User: The target is the probable 3-mercaptopyruvate sulfurtransferase Tum1 from Schizosaccharomyces pombe: MFSVGKKISFILPIKGVLQKLKDNAQKTVLLDATWYLPTDTKNGKKEYLESRLPGAQYFDIDEAKDHKNPLPHMLPPADEFASYVGKLGIDRNTNVIIYDRKGFFSSPRVFWTFKVFGHEHVFLFPNAFNAWKTEGLELETGEPRTPKPVVYEGAKLNKDLVASFDDIVKVIESPDAAGVHIVDARAHERFLGNVPESRPGLASGHIPTSINIPFTETTAAGITAPKPEEDLEKVFSSHGLTDKSVPIITSCGSGVTASVLFAALKECGFKDVRVYDESWSGYGKRANEDSSLLATGP

The starting design is an 80-residue minibinder: DKYVRIRISGVDPELLRKFAEEVQRIAEKYGVKVEIYVDGDTIEITLRGLSEDTAEWLILELRFLAYEMGIKVEVEFRKE

Predicted starting complex, target first:
């Protein structure tokens, strides 16, 4: 067995999850990050209140956000992040294991959020409910457990994991000097500009120089789990992403599925990956007002 | 057979027409059959001839489309 320089995976199978839950040396908190589109009849908080993995706390992507920003799902201020997760019983030394009921859809967004604020002990648990049931373990029902609030110290935004609009502009204005890949997780037809955007004022198309990797190319069994690392590497190499030292910025509609690509890229060992948090919700308006910001087609 | 069904009501007719046009473009991309039933201000779109994997991707794309257009939709996937 050869393991020198091997990365430690943050994507845990059920054995790894159970090992951390049994570890008395470090507190572990399970987070249910289930999120559905506003147009969906399902509600993640309601489902959590009915049943959950034992002891899981709910992380509400629509509550833990920048409430002063009209764009969807923007990162909260660091002090508000700290207050929010502290109420869930999470401090800097807590292992945080994140799942969502779809499997591998909204949990990567929450994973990225923890990484952005400097929380290193954070992990993803894809396909959690099926894995739990297959292991013969019971779900928790009834009233959720009430965590004892703690103080979360040292939350500070890590600019190395977040791209701003200005970062995007620098890339498209000097593509040779930038050496950065912008990767769009949206459906191919939206990337091409072949379908109109639903909201007035958003351009149809993509960020110039960007490449399209719809996030479902990185998932298996629909969206229940990421593909194995070998298959992820094939997906990325087929799109020209072979040099793991080249900086990557992921984008999508509102930052949720861009975080799926973030997690998949990091699992494959890409060293410098950032999420463009505004994504098309912010960029598309600017591109409608300034055609130099817009590309269409392949 | 498997199908994806979308139900929409109480939506401005022009917006509904644009949504239906986009659904037809998405259906063509996936090679699926589209059946559209309209009753007053209610539309029911049924997409047939798809695998489970295609249905998962299709549902996600349709939900993103509806979200971006400000349309509340009910989407279901069924096996007859």
């Amino acid at each position: 067995m050869f393991s020198v320089g091997k990365k430690i995976s943050f994507i845990l199978p059920i054995k790894g999850v159970l090992q951390k839950l049994k570890d008395n040396a470090q507190k572990t908190v399970l987070l249910d990050a289930t999120w559905y589109l506003p147009t969906d009849t399902k509600n993640g908080k309601k489902e959590y209140l009915e049943s959950r993995l034992p002891g899981a706390q709910y992380f509400d992507i629509d509550e833990a956000k920048d409430h002063k920003n009209p764009l969807p799902h923007m990162l909260p201020p660091a002090d508000e992040f700290a207050s929010y997760v502290g109420k869930l019983g999470i401090d800097r030394n807590t292992n945080v294991i994140i799942y969502d009921r779809k499997g591998f859809f909204s949990s990567p967004r929450v994973f990225w959020t923890f990484k952005v604020f400097g929380h290193e002990h954070v992990f993803l648990f894809p396909n959690a409910f099926n894995a739990w049931k297959t292991e013969g373990l019971e779900l928790e029902t009834g009233e959720p457990r009430t965590p004892k609030p703690v103080v979360y110290e040292g939350a500070k935004l890590n600019k190395d994991l977040v791209a701003s609009f200005d970062d995007i502009v620098k890339v498209i204005e000097s593509p040779d000097a930038a050496g950065v890949h912008i990767v769009d997780a949206r459906a191919h037809e939206r990337f091409l500009g072949n379908v109109p955007e639903s909201r007035p004022g958003l351009a149809s198309g993509h960020i110039p120089t960007s490449i399209n990797i719809p996030f479902t190319e990185t998932t298996a069994a629909g969206i229940t789990a990421p593909k194995p690392e070998e298959d992820l590497e094939k997906v990325f190499s087929s799109h020209g992403l072979t040099d793991k030292s080249v900086p990557i910025i992921t984008s999508c509609g509102s930052g949720v599925t861009a975080s799926v690509l973030f997690a998949a890229l990091k699992e494959c060992g890409f060293k410098d990956v950032r999420v463009y948090d505004e994504s098309w919700s912010g960029y598309g308006k600017r591109a409608n007002e300034d055609s130099s910001l817009l590309a269409t087609g392949p | 057979d498997k199908y994806v069904r979308i139900r929409i009501s109480g939506v401005d007719p022009e917006l509904l027409r644009k949504f239906a046009e986009e659904v037809q473009r998405i259906a063509e991309k996936y090679g699926v059959k589209v059946e559209i039933y309209v009753d007053g201000d209610t539309i029911e779109i049924t997409l047939r001839g798809l695998s489970e994997d295609t249905a998962e991707w299709l549902i996600l794309e349709l939900r993103f489309l509806a979200y971006e257009m400000g349309i509340k939709v009910e989407v279901e996937f069924r096996k007859e």

What is the site like?

Advisor: It consists mostly of target loops, mixing hydrophobic residues such as Y36, L37, F105 and F215 with polar and charged ones such as N127, E189 and R190. The starting design has no reliable predicted placement there. All structures and outcomes here are computed, and none is confirmed by experiment.

User: What do E14K and K18F in the binder's first helix do, together with M69L in its second?

Advisor: The old residues have no assignable contacts. The variant ranks just as poorly as the start and is no better placed, so the start remains the working design.

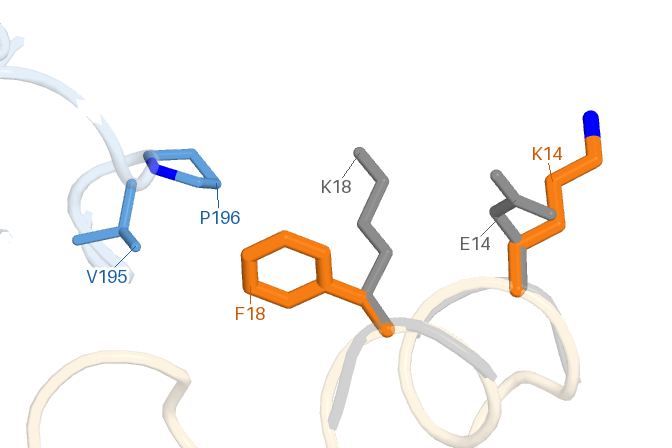
K18F and E14K near target V195 and P196, with the old binder overlaid on the new pose, old side chains gray, new ones orange and target residues blue. Only one of the repeated predictions is pictured each time, with dashes for its possible hydrogen bonds; the text follows the consensus of the predictions, so the two can differ.

User: What about M69L with E22Y in the first helix and D53L in the second?

Advisor: These replacements remove two acidic side chains whose partners are unknown. Predicted binding is equally poor, with no dependable interface to explain why.

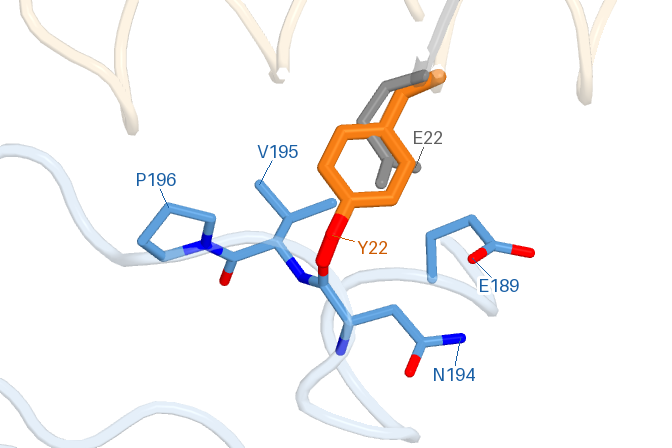
E22Y near target E189, N194, V195 and P196, with the old binder overlaid.

User: And F64W with E68L, both in the second helix?

Advisor: A ring grows and a charge disappears, at positions with no established contacts. The variant ranks no better, and its position stays uncertain.

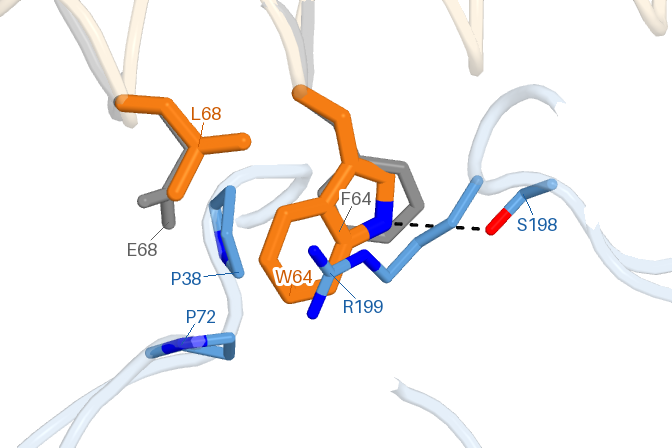
F64W and E68L near target P38, P72, S198 and R199, with the old binder overlaid.

User: How does E22W with M69L fare?

Advisor: Neither old residue has a known partner. This is expected to be as weak a binder as the start, and the large ring brings no settled placement.

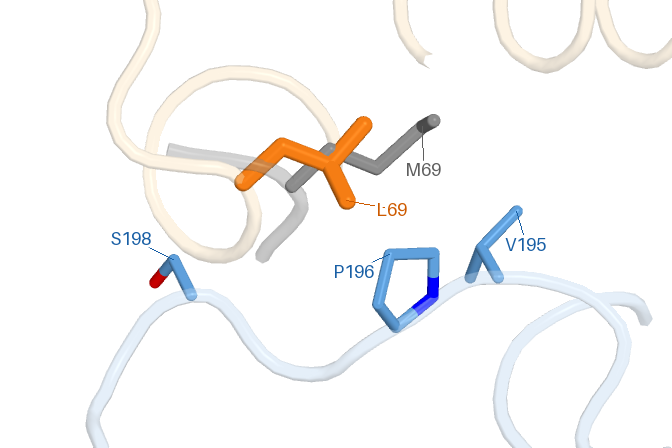
M69L near target V195, P196 and S198, with the old binder overlaid.

User: Suppose the replacements are K18Y, E22L and M69L.

Advisor: The first helix loses two charged residues, again of unknown contacts. Expected affinity is unchanged and the placement unresolved, so the start is still the working design.

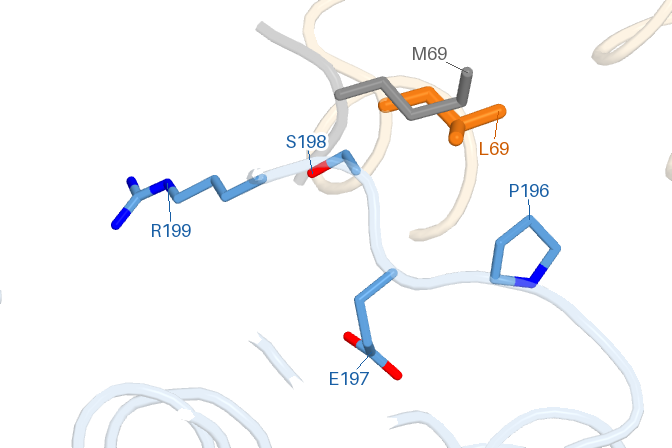
M69L near target P196, E197, S198 and R199.

User: What happens with L60F and M69L?

Advisor: Both sit in the second helix, with no identifiable target neighbours. The pair is predicted to boost binding, and this variant becomes the working design. Its placement is still unreliable, so contacts cannot explain the gain.

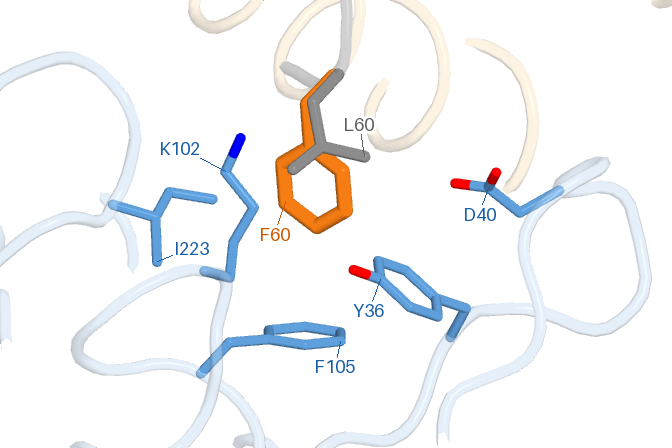
L60F near target Y36, D40, K102, F105 and I223, with the old binder overlaid.

User: What does F60L alone do to that design?

Advisor: It removes a ring whose contacts are uncertain, leaving only M69L relative to the start. The variant ranks worse, so F60 stays. Leucine has no trustworthy contacts either, but the comparison isolates a preference for phenylalanine, perhaps for its broader surface.

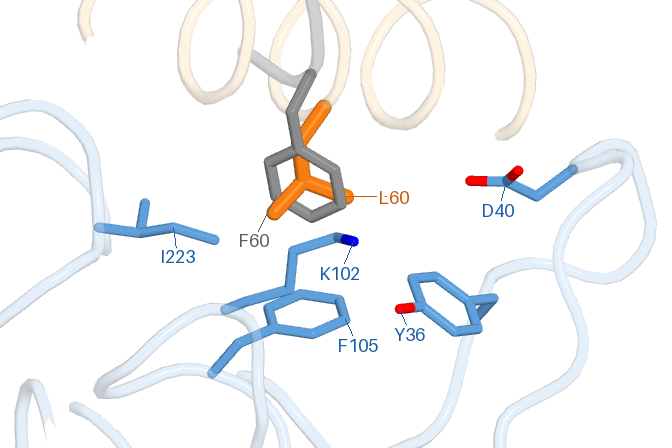
F60L near target Y36, D40, K102, F105 and I223.

User: How about E22R and Q24I in the first helix, plus F64W?

Advisor: What the old residues touch is unclear. The combination is predicted to diminish binding and is dropped. No credible interface appears, and the loss cannot be pinned on one replacement.

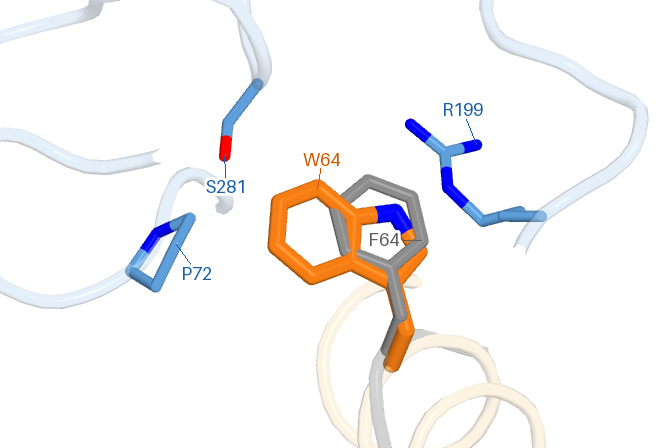
F64W near target P72, R199 and S281, with the old binder overlaid.

User: And E61Y with F64W?

Advisor: E61 and F64 lie about a turn apart on the second helix, without defined partners. This variant is expected to be a far stronger binder and becomes the working design.

The binder now has a clear placement. Its Y61 rests against target T216, its W64 against target L37, F105, A187, F215 and T216, and its F60 against target Y36, F105 and I223. The clustered rings probably cover this largely hydrophobic patch well. Earlier variants containing F64W bring no gain, so tryptophan may need Y61 beside it, but neither replacement is isolated.

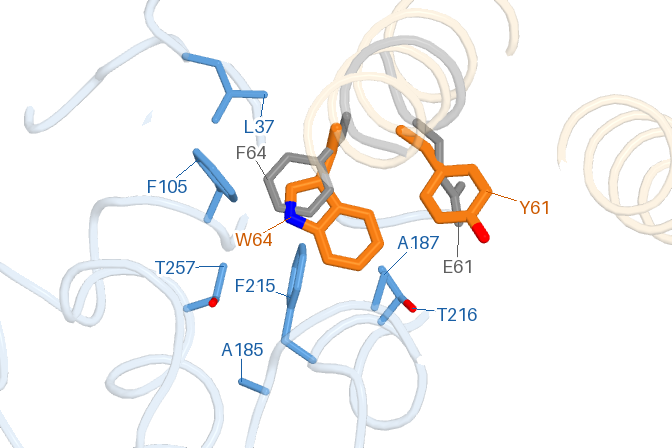
F64W and E61Y near target L37, F105, A187, F215 and T216.

User: What follows from F60M with Y61E?

Advisor: Binder F60 contacts target Y36, F105 and I223, while binder Y61 meets target T216. Replacing both is expected to reduce affinity greatly, so both rings stay. The variant loses its defined placement despite keeping W64. Flexible methionine may fill the space less well, and glutamate may be costly to bury.

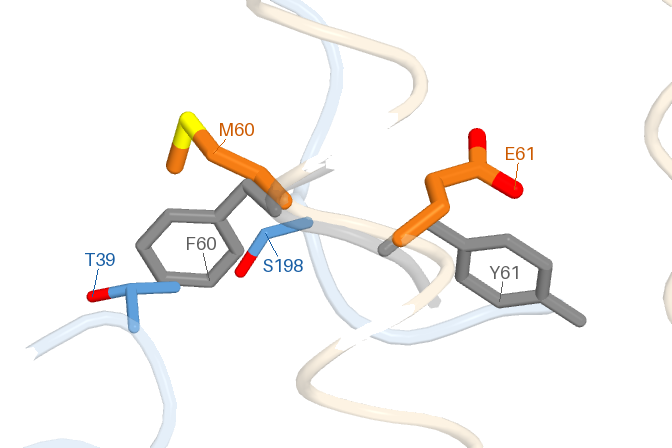
F60M and Y61E near target T39 and S198, with the old binder overlaid.

User: What if Y61E is paired with F60L?

Advisor: The same ring contacts are at stake. This variant also ranks far worse than the working design and cannot be placed reliably. Neither aliphatic residue at 60 seems sufficient beside glutamate at 61, though each position's share of the loss is unknown.

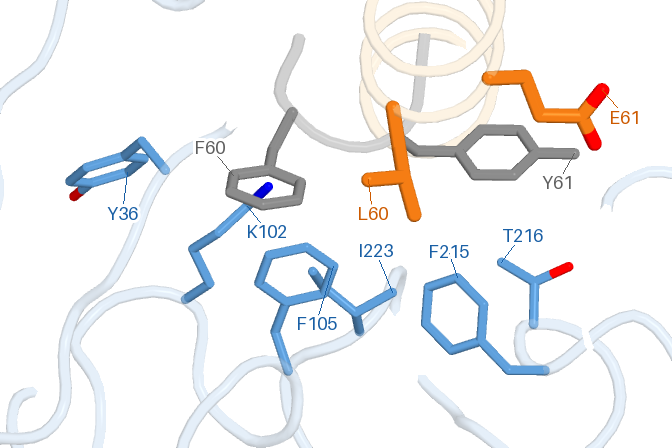
F60L and Y61E near target Y36, K102, F105, F215, T216 and I223.

User: What about V32I and D41G in the binder's loops?

Advisor: Neither old residue touches the target consistently. Predicted binding is about the same, and the working design stands. The new residues also make no lasting contact. Elsewhere, binder R63 gains a salt bridge with target D40, while binder D53 loses one with target K133, changes that may offset each other.

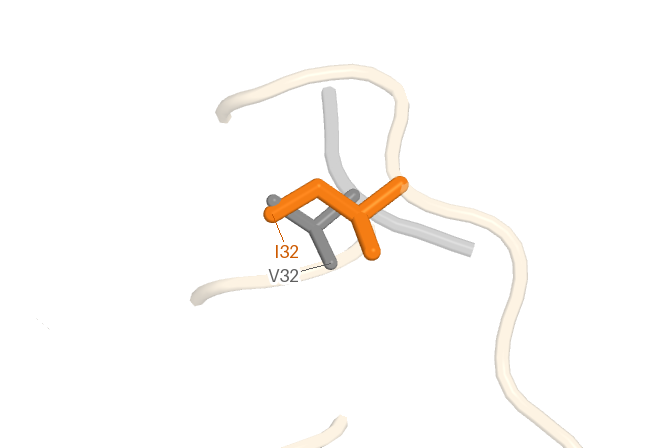
V32I, with no target residue close enough to draw.

User: And D12N, also in a loop, together with V32I and D41G?

Advisor: Like the other two, binder D12 has no regular target partner. This set is expected to enhance affinity slightly, and all three replacements enter the working design. Binder N12 grazes target N194, and the bridge from binder D53 to target K133 is again lost. Only D12N separates this variant from the previous one, so it probably supplies the edge, although so light a contact explains little.

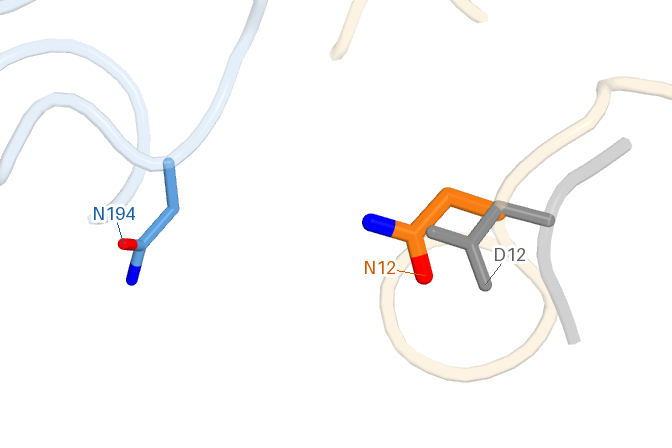
D12N near target N194.

User: What do E44T, D53Y and L69M do together?

Advisor: Binder E44, in the third strand, has no persistent contact. In the second helix, D53 brushes target N130 and L69 lies against target E189. The variant ranks slightly better and becomes the working design.

Binder Y53 hydrogen-bonds to target N127 and sits against both N127 and N130. The restored M69 only skims target E189 and V195, and binder T44 has no steady partner. Tyrosine's ring and hydroxyl plausibly suit the two amides, but the three replacements share the credit.

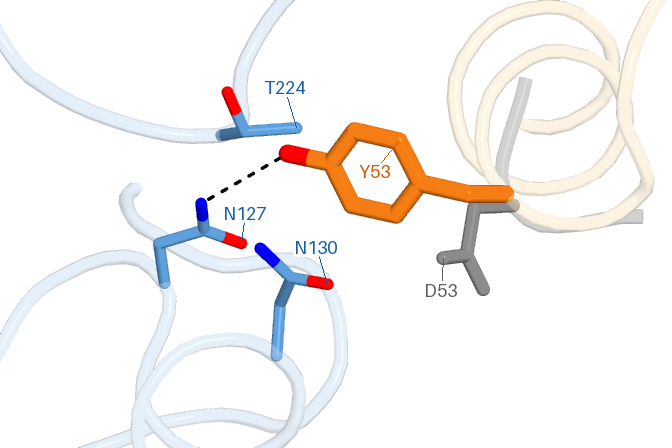
D53Y near target N127, N130 and T224.

User: Which design is best overall?

Advisor: The current working design, which ranks far better than the start and has a confidently predicted interface. It carries D12N, V32I, D41G, E44T, D53Y, L60F, E61Y and F64W: DKYVRIRISGVNPELLRKFAEEVQRIAEKYGIKVEIYVDGGTITITLRGLSEYTAEWLIFYLRWLAYEMGIKVEVEFRKE

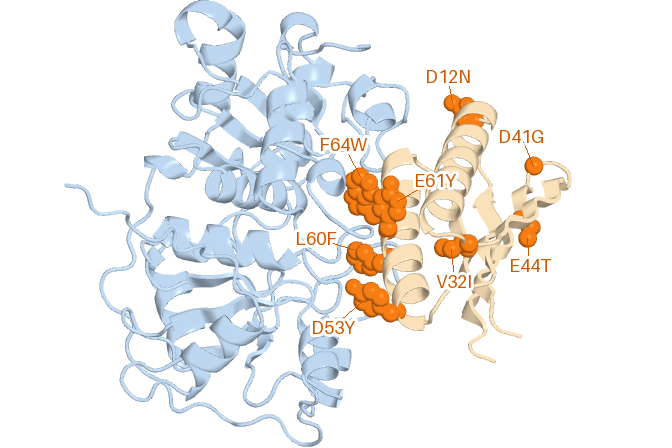
The whole final complex, with the target pale blue, the binder pale orange and side chains differing from the start as orange spheres.

User: What does this target want from a binder?

Advisor: The predictions favor an aromatic face on the binder's second helix: phenylalanine at 60 against target Y36, K102, F105 and I223, tyrosine at 61 against target T216, and tryptophan at 64 reaching target L37, F105, A187, F215 and T216. The unchanged W57 and Y67 extend this face, the former toward target A221, G222 and T224, the latter toward target L37 and T39.

Polar contacts surround these rings. Binder E68 forms a salt bridge with target R190 and a hydrogen bond to the backbone of target A187. Binder K18 pairs with target E189, and binder L15 lies against target E189 and V195. Keeping them is an inference from the modelled contacts, since none is varied alone. Tyrosine at binder position 53 and asparagine at 12 may add a little.

The predictions disfavor leucine at 60 and, most strongly, trading the rings at 60 and 61 for an aliphatic residue and glutamate. Without that aromatic cluster, the variants adding hydrophobic groups to the first helix bring no predicted gain.